Scientist: Which surface does this 63-residue minibinder cover? Its target is an OmpR family DNA-binding response regulator from Actinomycetes, possibly just one domain.

Target: MAAQRVLVAEDDPDIGLLIDFKLAQAGLDVITVADGAVVLDRARATEPDLFLLDVHLPGRSGLELCADLRQDPITRDKPIMLLSGGAHQWEIDEGLAAGANEYLVKPFSPAKLLEHVQNLLSAP

Starting binder: QLSDEELIKAVKELSKLVKEILKNGSIEEAAKAVKERVDKQPPKDKELWRLIADRLFEILEKQ

Co-folded model of the target and the binder:
Amino acid sequence: MAAQRVLVAEDDPDIGLLIDFKLAQAGLDVITVADGAVVLDRARATEPDLFLLDVHLPGRSGLELCADLRQDPITRDKPIMLLSGGAHQWEIDEGLAAGANEYLVKPFSPAKLLEHVQNLLSAP
Amino acid sequence: QLSDEELIKAVKELSKLVKEILKNGSIEEAAKAVKERVDKQPPKDKELWRLIADRLFEILEKQ
């Protein structure tokens, strides 16, 4: 089977490497970008199976990206997971309302992040 | 679980080391320093640290 592809948008290089390495070790094909502004073009070029987006990104926020991805026929049905330091319920609700399937709070367990990614990738 | 703790440690230490060196140095100097840091790890952790280092430089080259 071809490896499933995850596009990770995260501007903190430590968090980006952590996620990239953990997902790649599980056999996923990982594309990591640090600038929200490039996510849509990269998504069209690489057709990821899942998006993992930090809410706070330079260029374009994770919330704005959720809306963009839900409007594009190529990406609108793909699972989206948000990452954020914001743990208040209203922040989580805002992310889900923007189109995300899940919301994960920083700091997170790499093993737990992988579990959530794998669950989203395996959903019918 | 121990793997996740060592992963987080390796990411933080290697990223910090590379960032500090690249302020005034080259990628080649960063690679040398990273190799030295990996070689200092206990034998049980060296492969993990080496794989993380390899991935770090792959990402840096693609940017």

Colleague: Its first and third helices cover a hydrophobic patch formed by the target's L17, L18, F21 and P110, edged by charged D14, D20 and K22. All structures and binding outcomes here are computed, not measured.

Scientist: The binder's D4, in helix 1, forms a salt bridge with the target's K22, touches P110 and A111, and hydrogen-bonds to the A111 backbone. Where does D4W stand against the parent sequence?

Colleague: Far behind in predicted binding, with no reliable placement on the target. Tryptophan probably brings too much bulk and cannot replace the carboxylate's polar contacts.

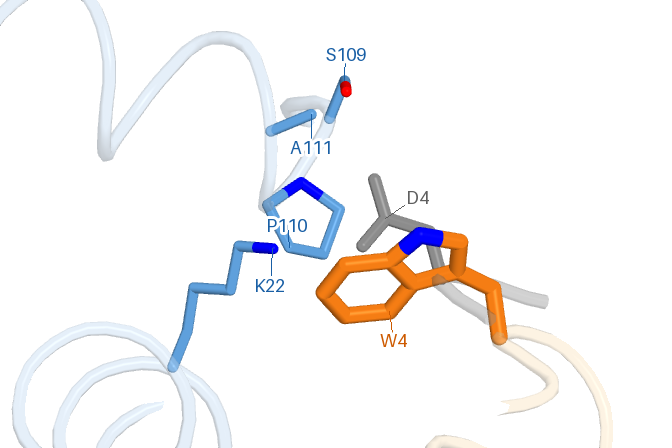
D4W near the target's K22, S109, P110 and A111, with the old side chain gray, the new one orange and target residues blue. Here and below, any dashes link polar atoms that lie close in one sampled model; the discussion ignores those that don't recur across predictions.

Scientist: In binder helix 3, R55 lies against the target's L17 and D20, pairing with the latter's charge. Is R55K likely to be stickier?

Colleague: No, predicted binding is about the same, so R55 stays. Lysine keeps those contacts, and a long, positive side chain seems sufficient in this arrangement.

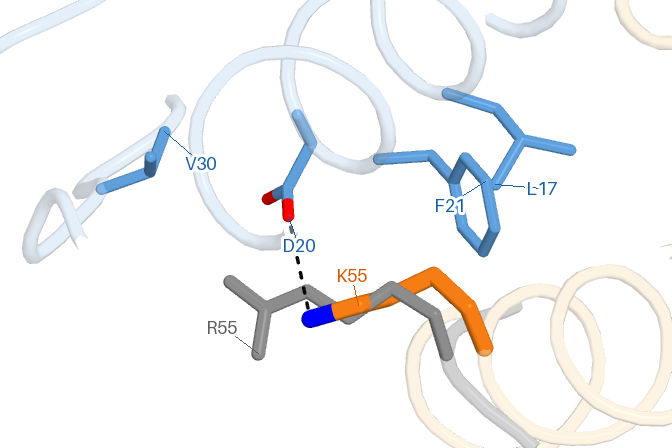
R55K beside the target's L17, D20 and F21.

Scientist: The binder's L51, on that helix, rests on the target's F21. How would an L51W mutant compare?

Colleague: Its predicted affinity is lower. Tryptophan reaches D20 and A24 as well as F21, but the binder's I8 loses P110 and its I59 loses D20. The large ring may unsettle the fit elsewhere.

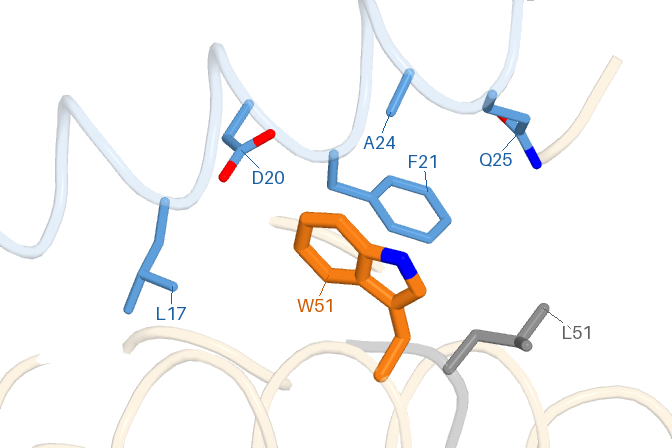
L51W near the target's D20, F21 and A24.

Scientist: V11, in binder helix 1, nestles among the target's D14, L17 and L18. Does V11Y tighten or loosen the modelled complex?

Colleague: It loosens it greatly, leaving no dependable pose. This enclosed spot probably lacks room for tyrosine.

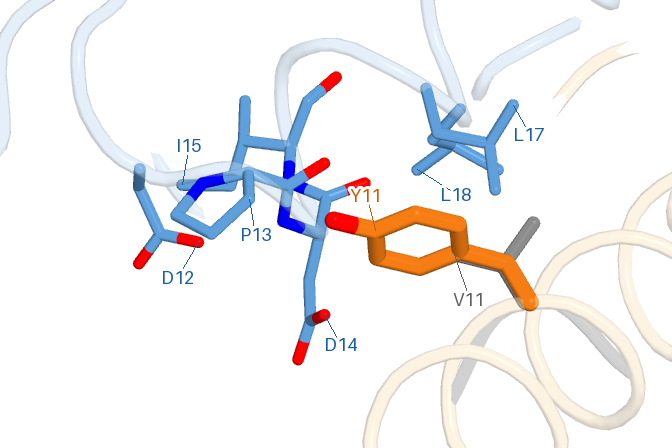
V11Y laid onto the parent sequence's pose, near the target's D14, L17 and L18.

Scientist: Back at L51, which touches the target's F21, would L51F make the binder better?

Colleague: Probably not; the prediction is worse. Phenylalanine still meets F21, and the binder's K19 gains a salt bridge to D14, but R55 leaves L17 and I59 trades D20 for L17. Again, an aromatic ring seems to shift its neighbors.

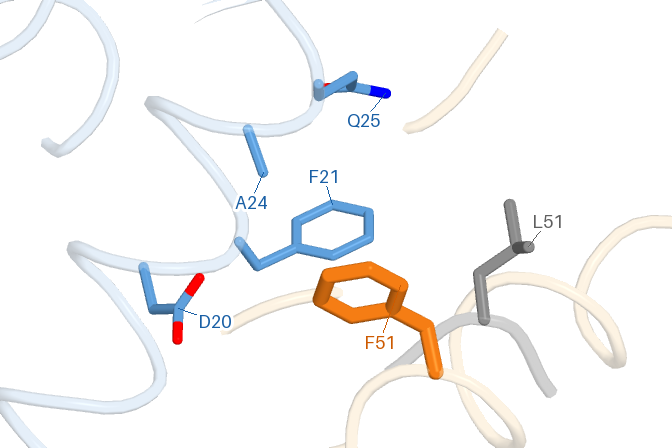
L51F near the target's F21 and A24.

Scientist: S15, in binder helix 1, hydrogen-bonds to the target's D14. Where does S15K rank?

Colleague: Far behind the parent sequence in the predictions, without a trustworthy pose. A positive charge beside aspartate looks attractive, but lysine may be too long for this close contact.

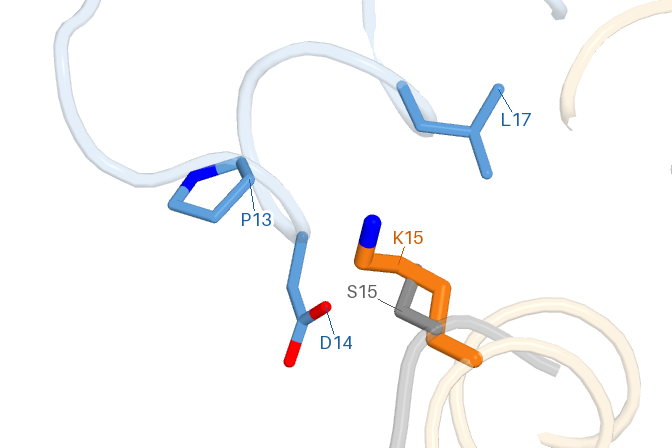
S15K near the target's P13, D14 and L17.

Scientist: Is V11I, at the valine among the target's D14, L17 and L18, likely to be stickier?

Colleague: No, likely unchanged, so valine stays. Isoleucine keeps the same partners, though the binder's L7 slips off K22 and P110. The site appears to tolerate a little extra aliphatic bulk without rewarding it.

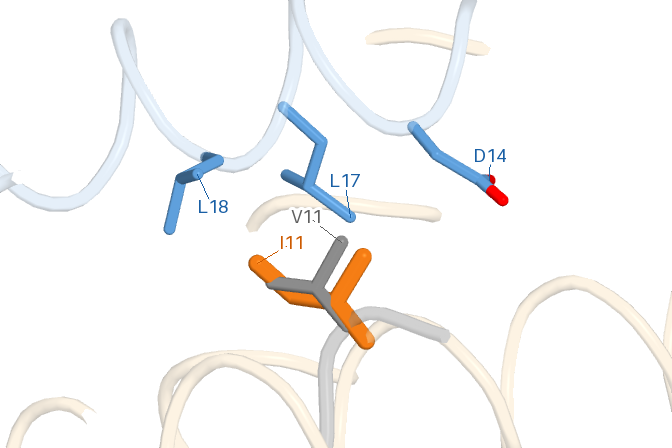
V11I among the target's D14, L17 and L18.

Scientist: Imagine only D4E, at the aspartate contacting the target's K22, P110 and A111. How would affinity compare?

Colleague: It is predicted to be higher, and this mutant becomes the parent sequence. Glutamate gives up the K22 salt bridge but hydrogen-bonds to S109, retaining P110 and the A111 backbone bond. Its extra reach may suit those polar groups, although the binder's L7, I8 and R55 also shed some packing.

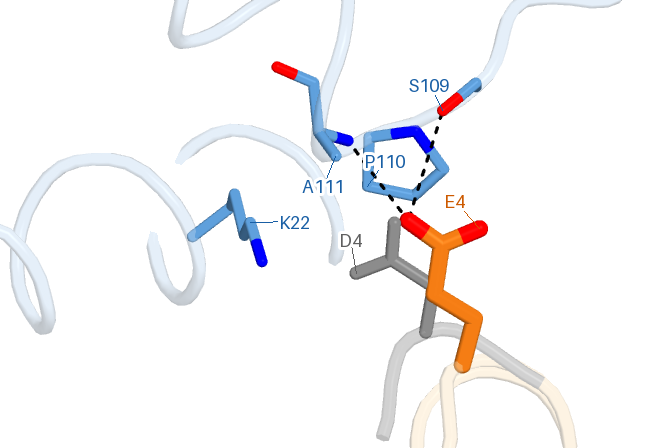
D4E near the target's K22, S109, P110 and A111.

Scientist: I8, in binder helix 1, now touches only the target's L18. Does I8F tighten or loosen things?

Colleague: It tightens the modelled complex, so F8 joins E4 in the parent sequence. The ring spans L18 and P110, plausibly covering more hydrophobic surface, though E4 loses its bond to the A111 backbone.

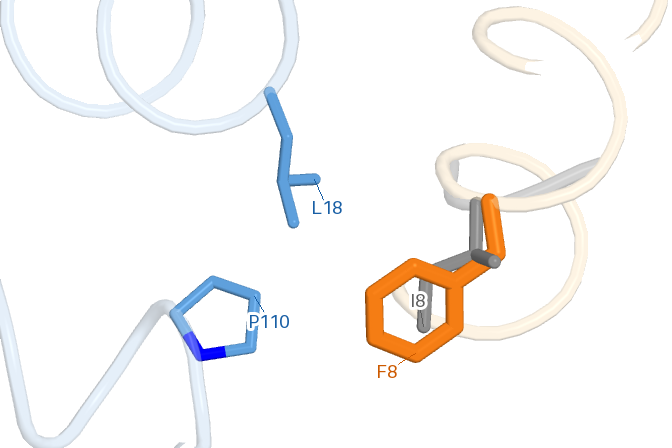
I8F beside the target's L18 and P110.

Scientist: The binder's R55 now pairs with the target's D20, lies against F21 and A24, and hydrogen-bonds to the V30 backbone. Would R55K be an improvement here?

Colleague: Probably not; predicted binding is far worse. Lysine keeps D20 and F21 and touches L17, but misses A24 and V30, while the binder's I52 loses L17. Arginine's broad guanidinium group can serve several partners at once. It has no V30 bond in the starting design, which may explain why the same mutation is neutral there.

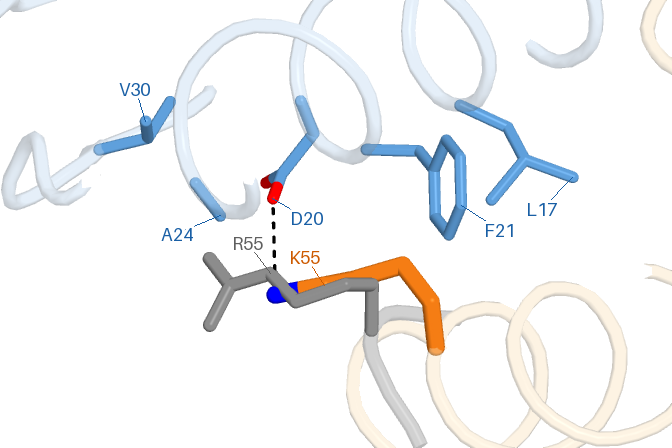
R55K near the target's D20, F21, A24 and V30.

Scientist: The binder's E4 now only grazes the target's S109, P110 and A111. Where does E4V stand?

Colleague: Far behind in predicted binding. Valine makes no lasting target contact. The glutamate's slight contacts hardly explain such a drop, but its charge or its greater tendency to form a helix could matter.

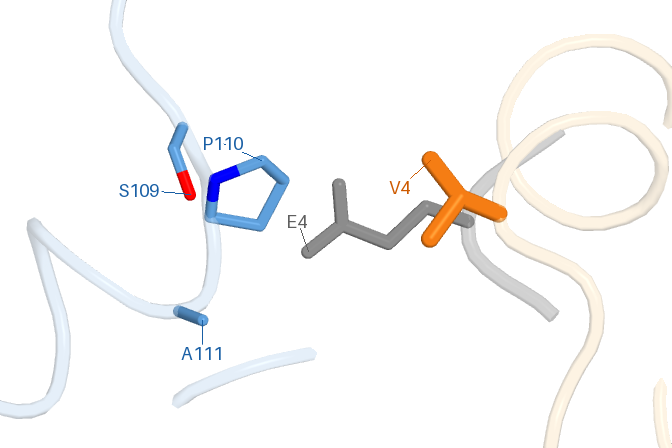
E4V near the target's S109, P110 and A111.

Scientist: L56, in binder helix 3, sits against the target's L17. Is L56I likely to be stickier?

Colleague: No, likely much less sticky. Isoleucine still touches L17, but the binder's I52 and I59 both lose it, despite E4 regaining its A111 bond. Branching next to the backbone may disturb how this helix packs.

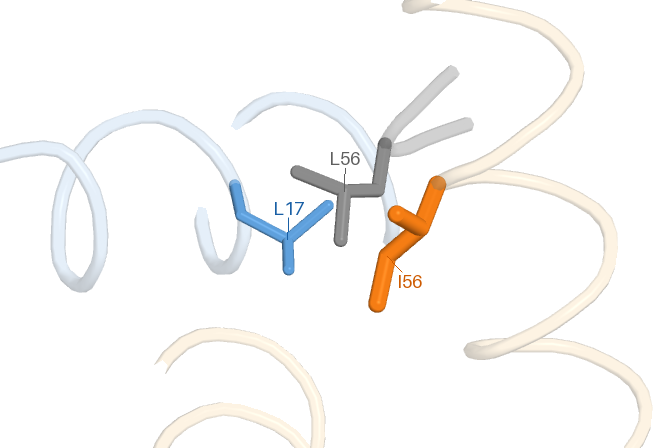
L56I beside the target's L17.

Scientist: Suppose that leucine on the target's L17 changes by L56V instead. How would affinity compare?

Colleague: It is predicted to be much lower. Valine keeps L17 and E4 again bonds to A111, but I59 loses L17. Both mutants branch at the beta carbon, suggesting that leucine's shape matters beyond its hydrophobicity.

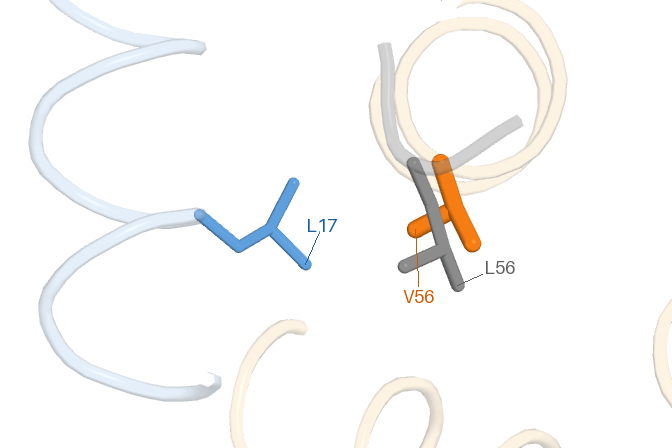
L56V beside the target's L17.

Scientist: Does E4L, at the glutamate skimming the target's S109, P110 and A111, tighten or loosen the complex?

Colleague: It loosens the modelled complex severely, and no convincing pose emerges. Leucine suits helices, so with tryptophan and valine also faring poorly, the missing carboxylate is the likelier common cause.

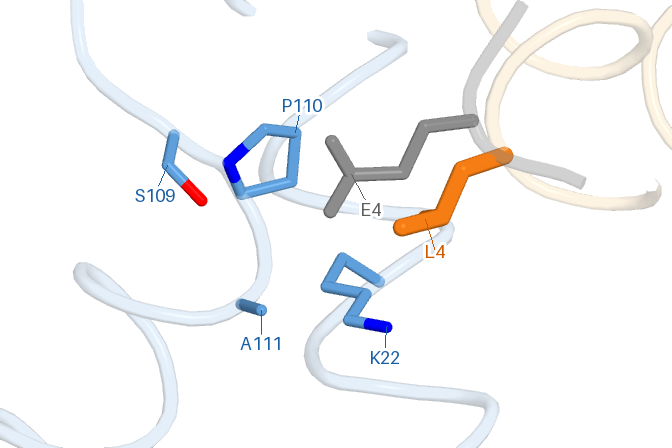
E4L near the target's S109, P110 and A111.

Scientist: L7, in binder helix 1, contacts the target's L18 and F21. Would L7Y make the binder better?

Colleague: Probably not; it looks far worse in the predictions, and its placement is uncertain. Tyrosine may crowd this spot or bury its hydroxyl without a partner.

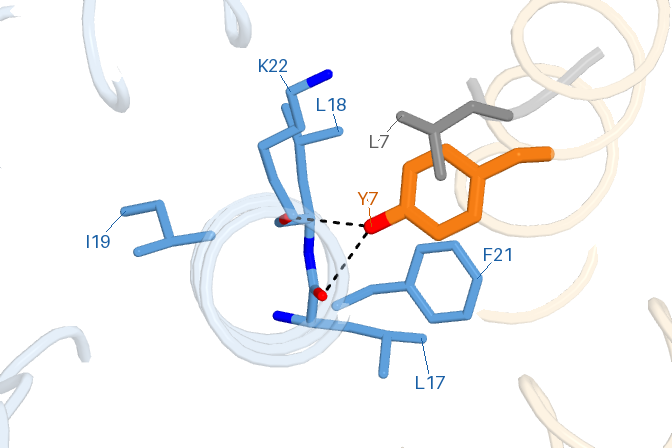
L7Y near the target's L18, F21 and K22.

Scientist: Returning to S15 and its hydrogen bond with the target's D14, where does S15N stand?

Colleague: Ahead in predicted binding, so N15 enters the parent sequence. Asparagine keeps the D14 bond, touches P13 and hydrogen-bonds to its backbone, although the binder's V11 loses L18. A compact amide seems able to reach both partners without lysine's excess length.

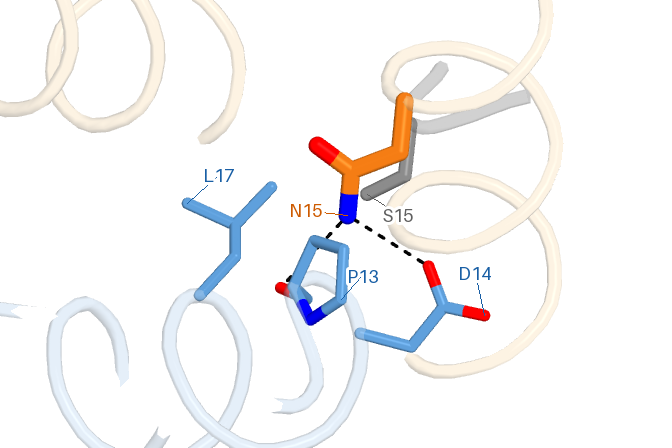
S15N beside the target's P13 and D14.

Scientist: Is L51G, removing the side chain that rests on the target's F21, likely to be stickier?

Colleague: No, likely about the same, and leucine stays. Glycine only brushes F21, but the binder's E4, V11 and R55 gain packing against P110, L18 and D20, respectively. That may compensate, and position 51 seems to tolerate lost bulk better than added bulk.

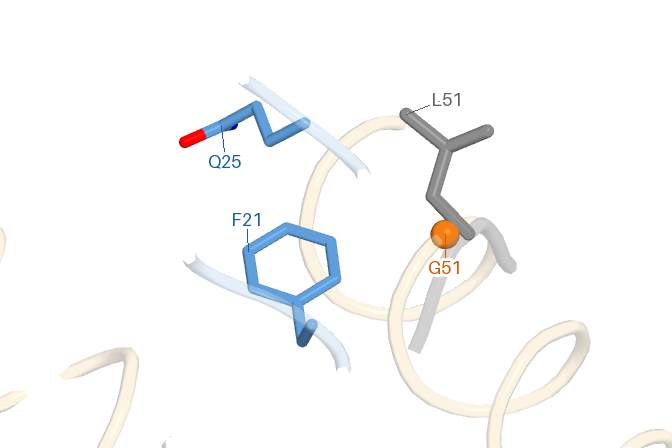
L51G near the target's F21 and Q25.

Scientist: P43, in binder helix 3, has no persistent target contact. How would a P43E mutant compare?

Colleague: Its predicted affinity is comparable, so proline stays. Glutamate makes no regular contact either, presumably being too far from the interface.

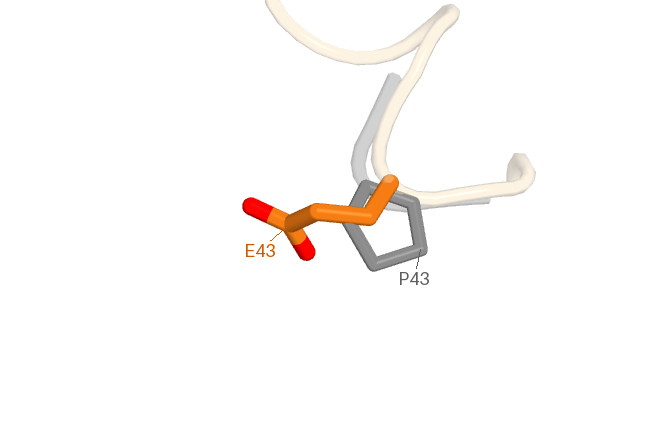
P43E, with no target residue close enough to be drawn.

Scientist: Does R55Q, at the arginine engaging the target's D20, F21, A24 and V30, tighten or loosen the complex?

Colleague: It greatly loosens the modelled complex. Glutamine touches L17, D20 and F21, but offers D20 only a hydrogen bond and misses A24 and V30. The binder's I59 also loses T32, and E4's renewed bonds to S109 and A111 evidently cannot compensate. Both charge and reach probably matter here.

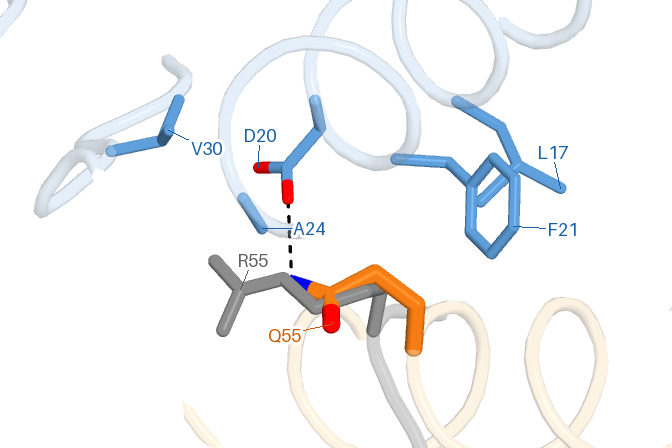
R55Q near the target's D20, F21, A24 and V30.

Scientist: Which design comes out best overall?

Colleague: The one carrying D4E, I8F and S15N. It has a confidently modelled interface and is predicted to bind far better than the starting design.

Final binder: QLSEEELFKAVKELNKLVKEILKNGSIEEAAKAVKERVDKQPPKDKELWRLIADRLFEILEKQ

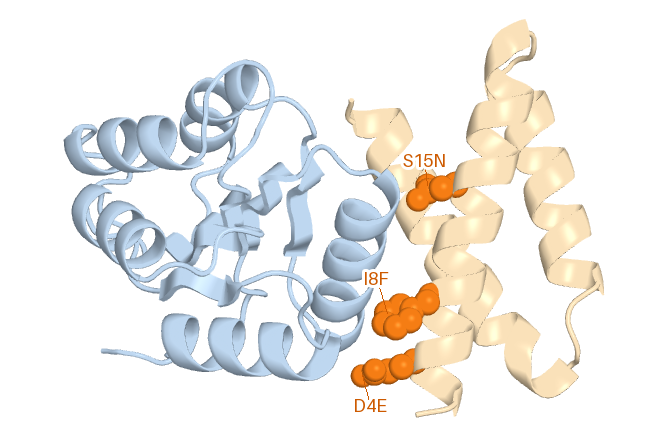
The final complex, with the target pale blue, the binder pale orange and the side chains that differ from the start as orange spheres.

Scientist: So what does this target want from a binder?

Colleague: The predictions favor hydrophobic cover for the target's L17, L18 and F21, supplied by the binder's L7, V11, L48, I52, L56 and I59, with F8 bridging L18 and P110. Shape matters: leucine at 7 and 56, and valine or isoleucine at 11.

Around that patch, they favor asparagine at binder position 15 for the target's P13 and D14, and arginine at 55 for D20 and the V30 backbone. Glutamate is preferred at 4, despite its weak final contacts, while 51 tolerates glycine and 43 tolerates glutamate.

They disfavor aromatic rings at binder positions 7, 11 and 51, hydrophobic residues at 4, lysine at 15, beta-branched residues at 56, and replacing R55 once it reaches the target's V30.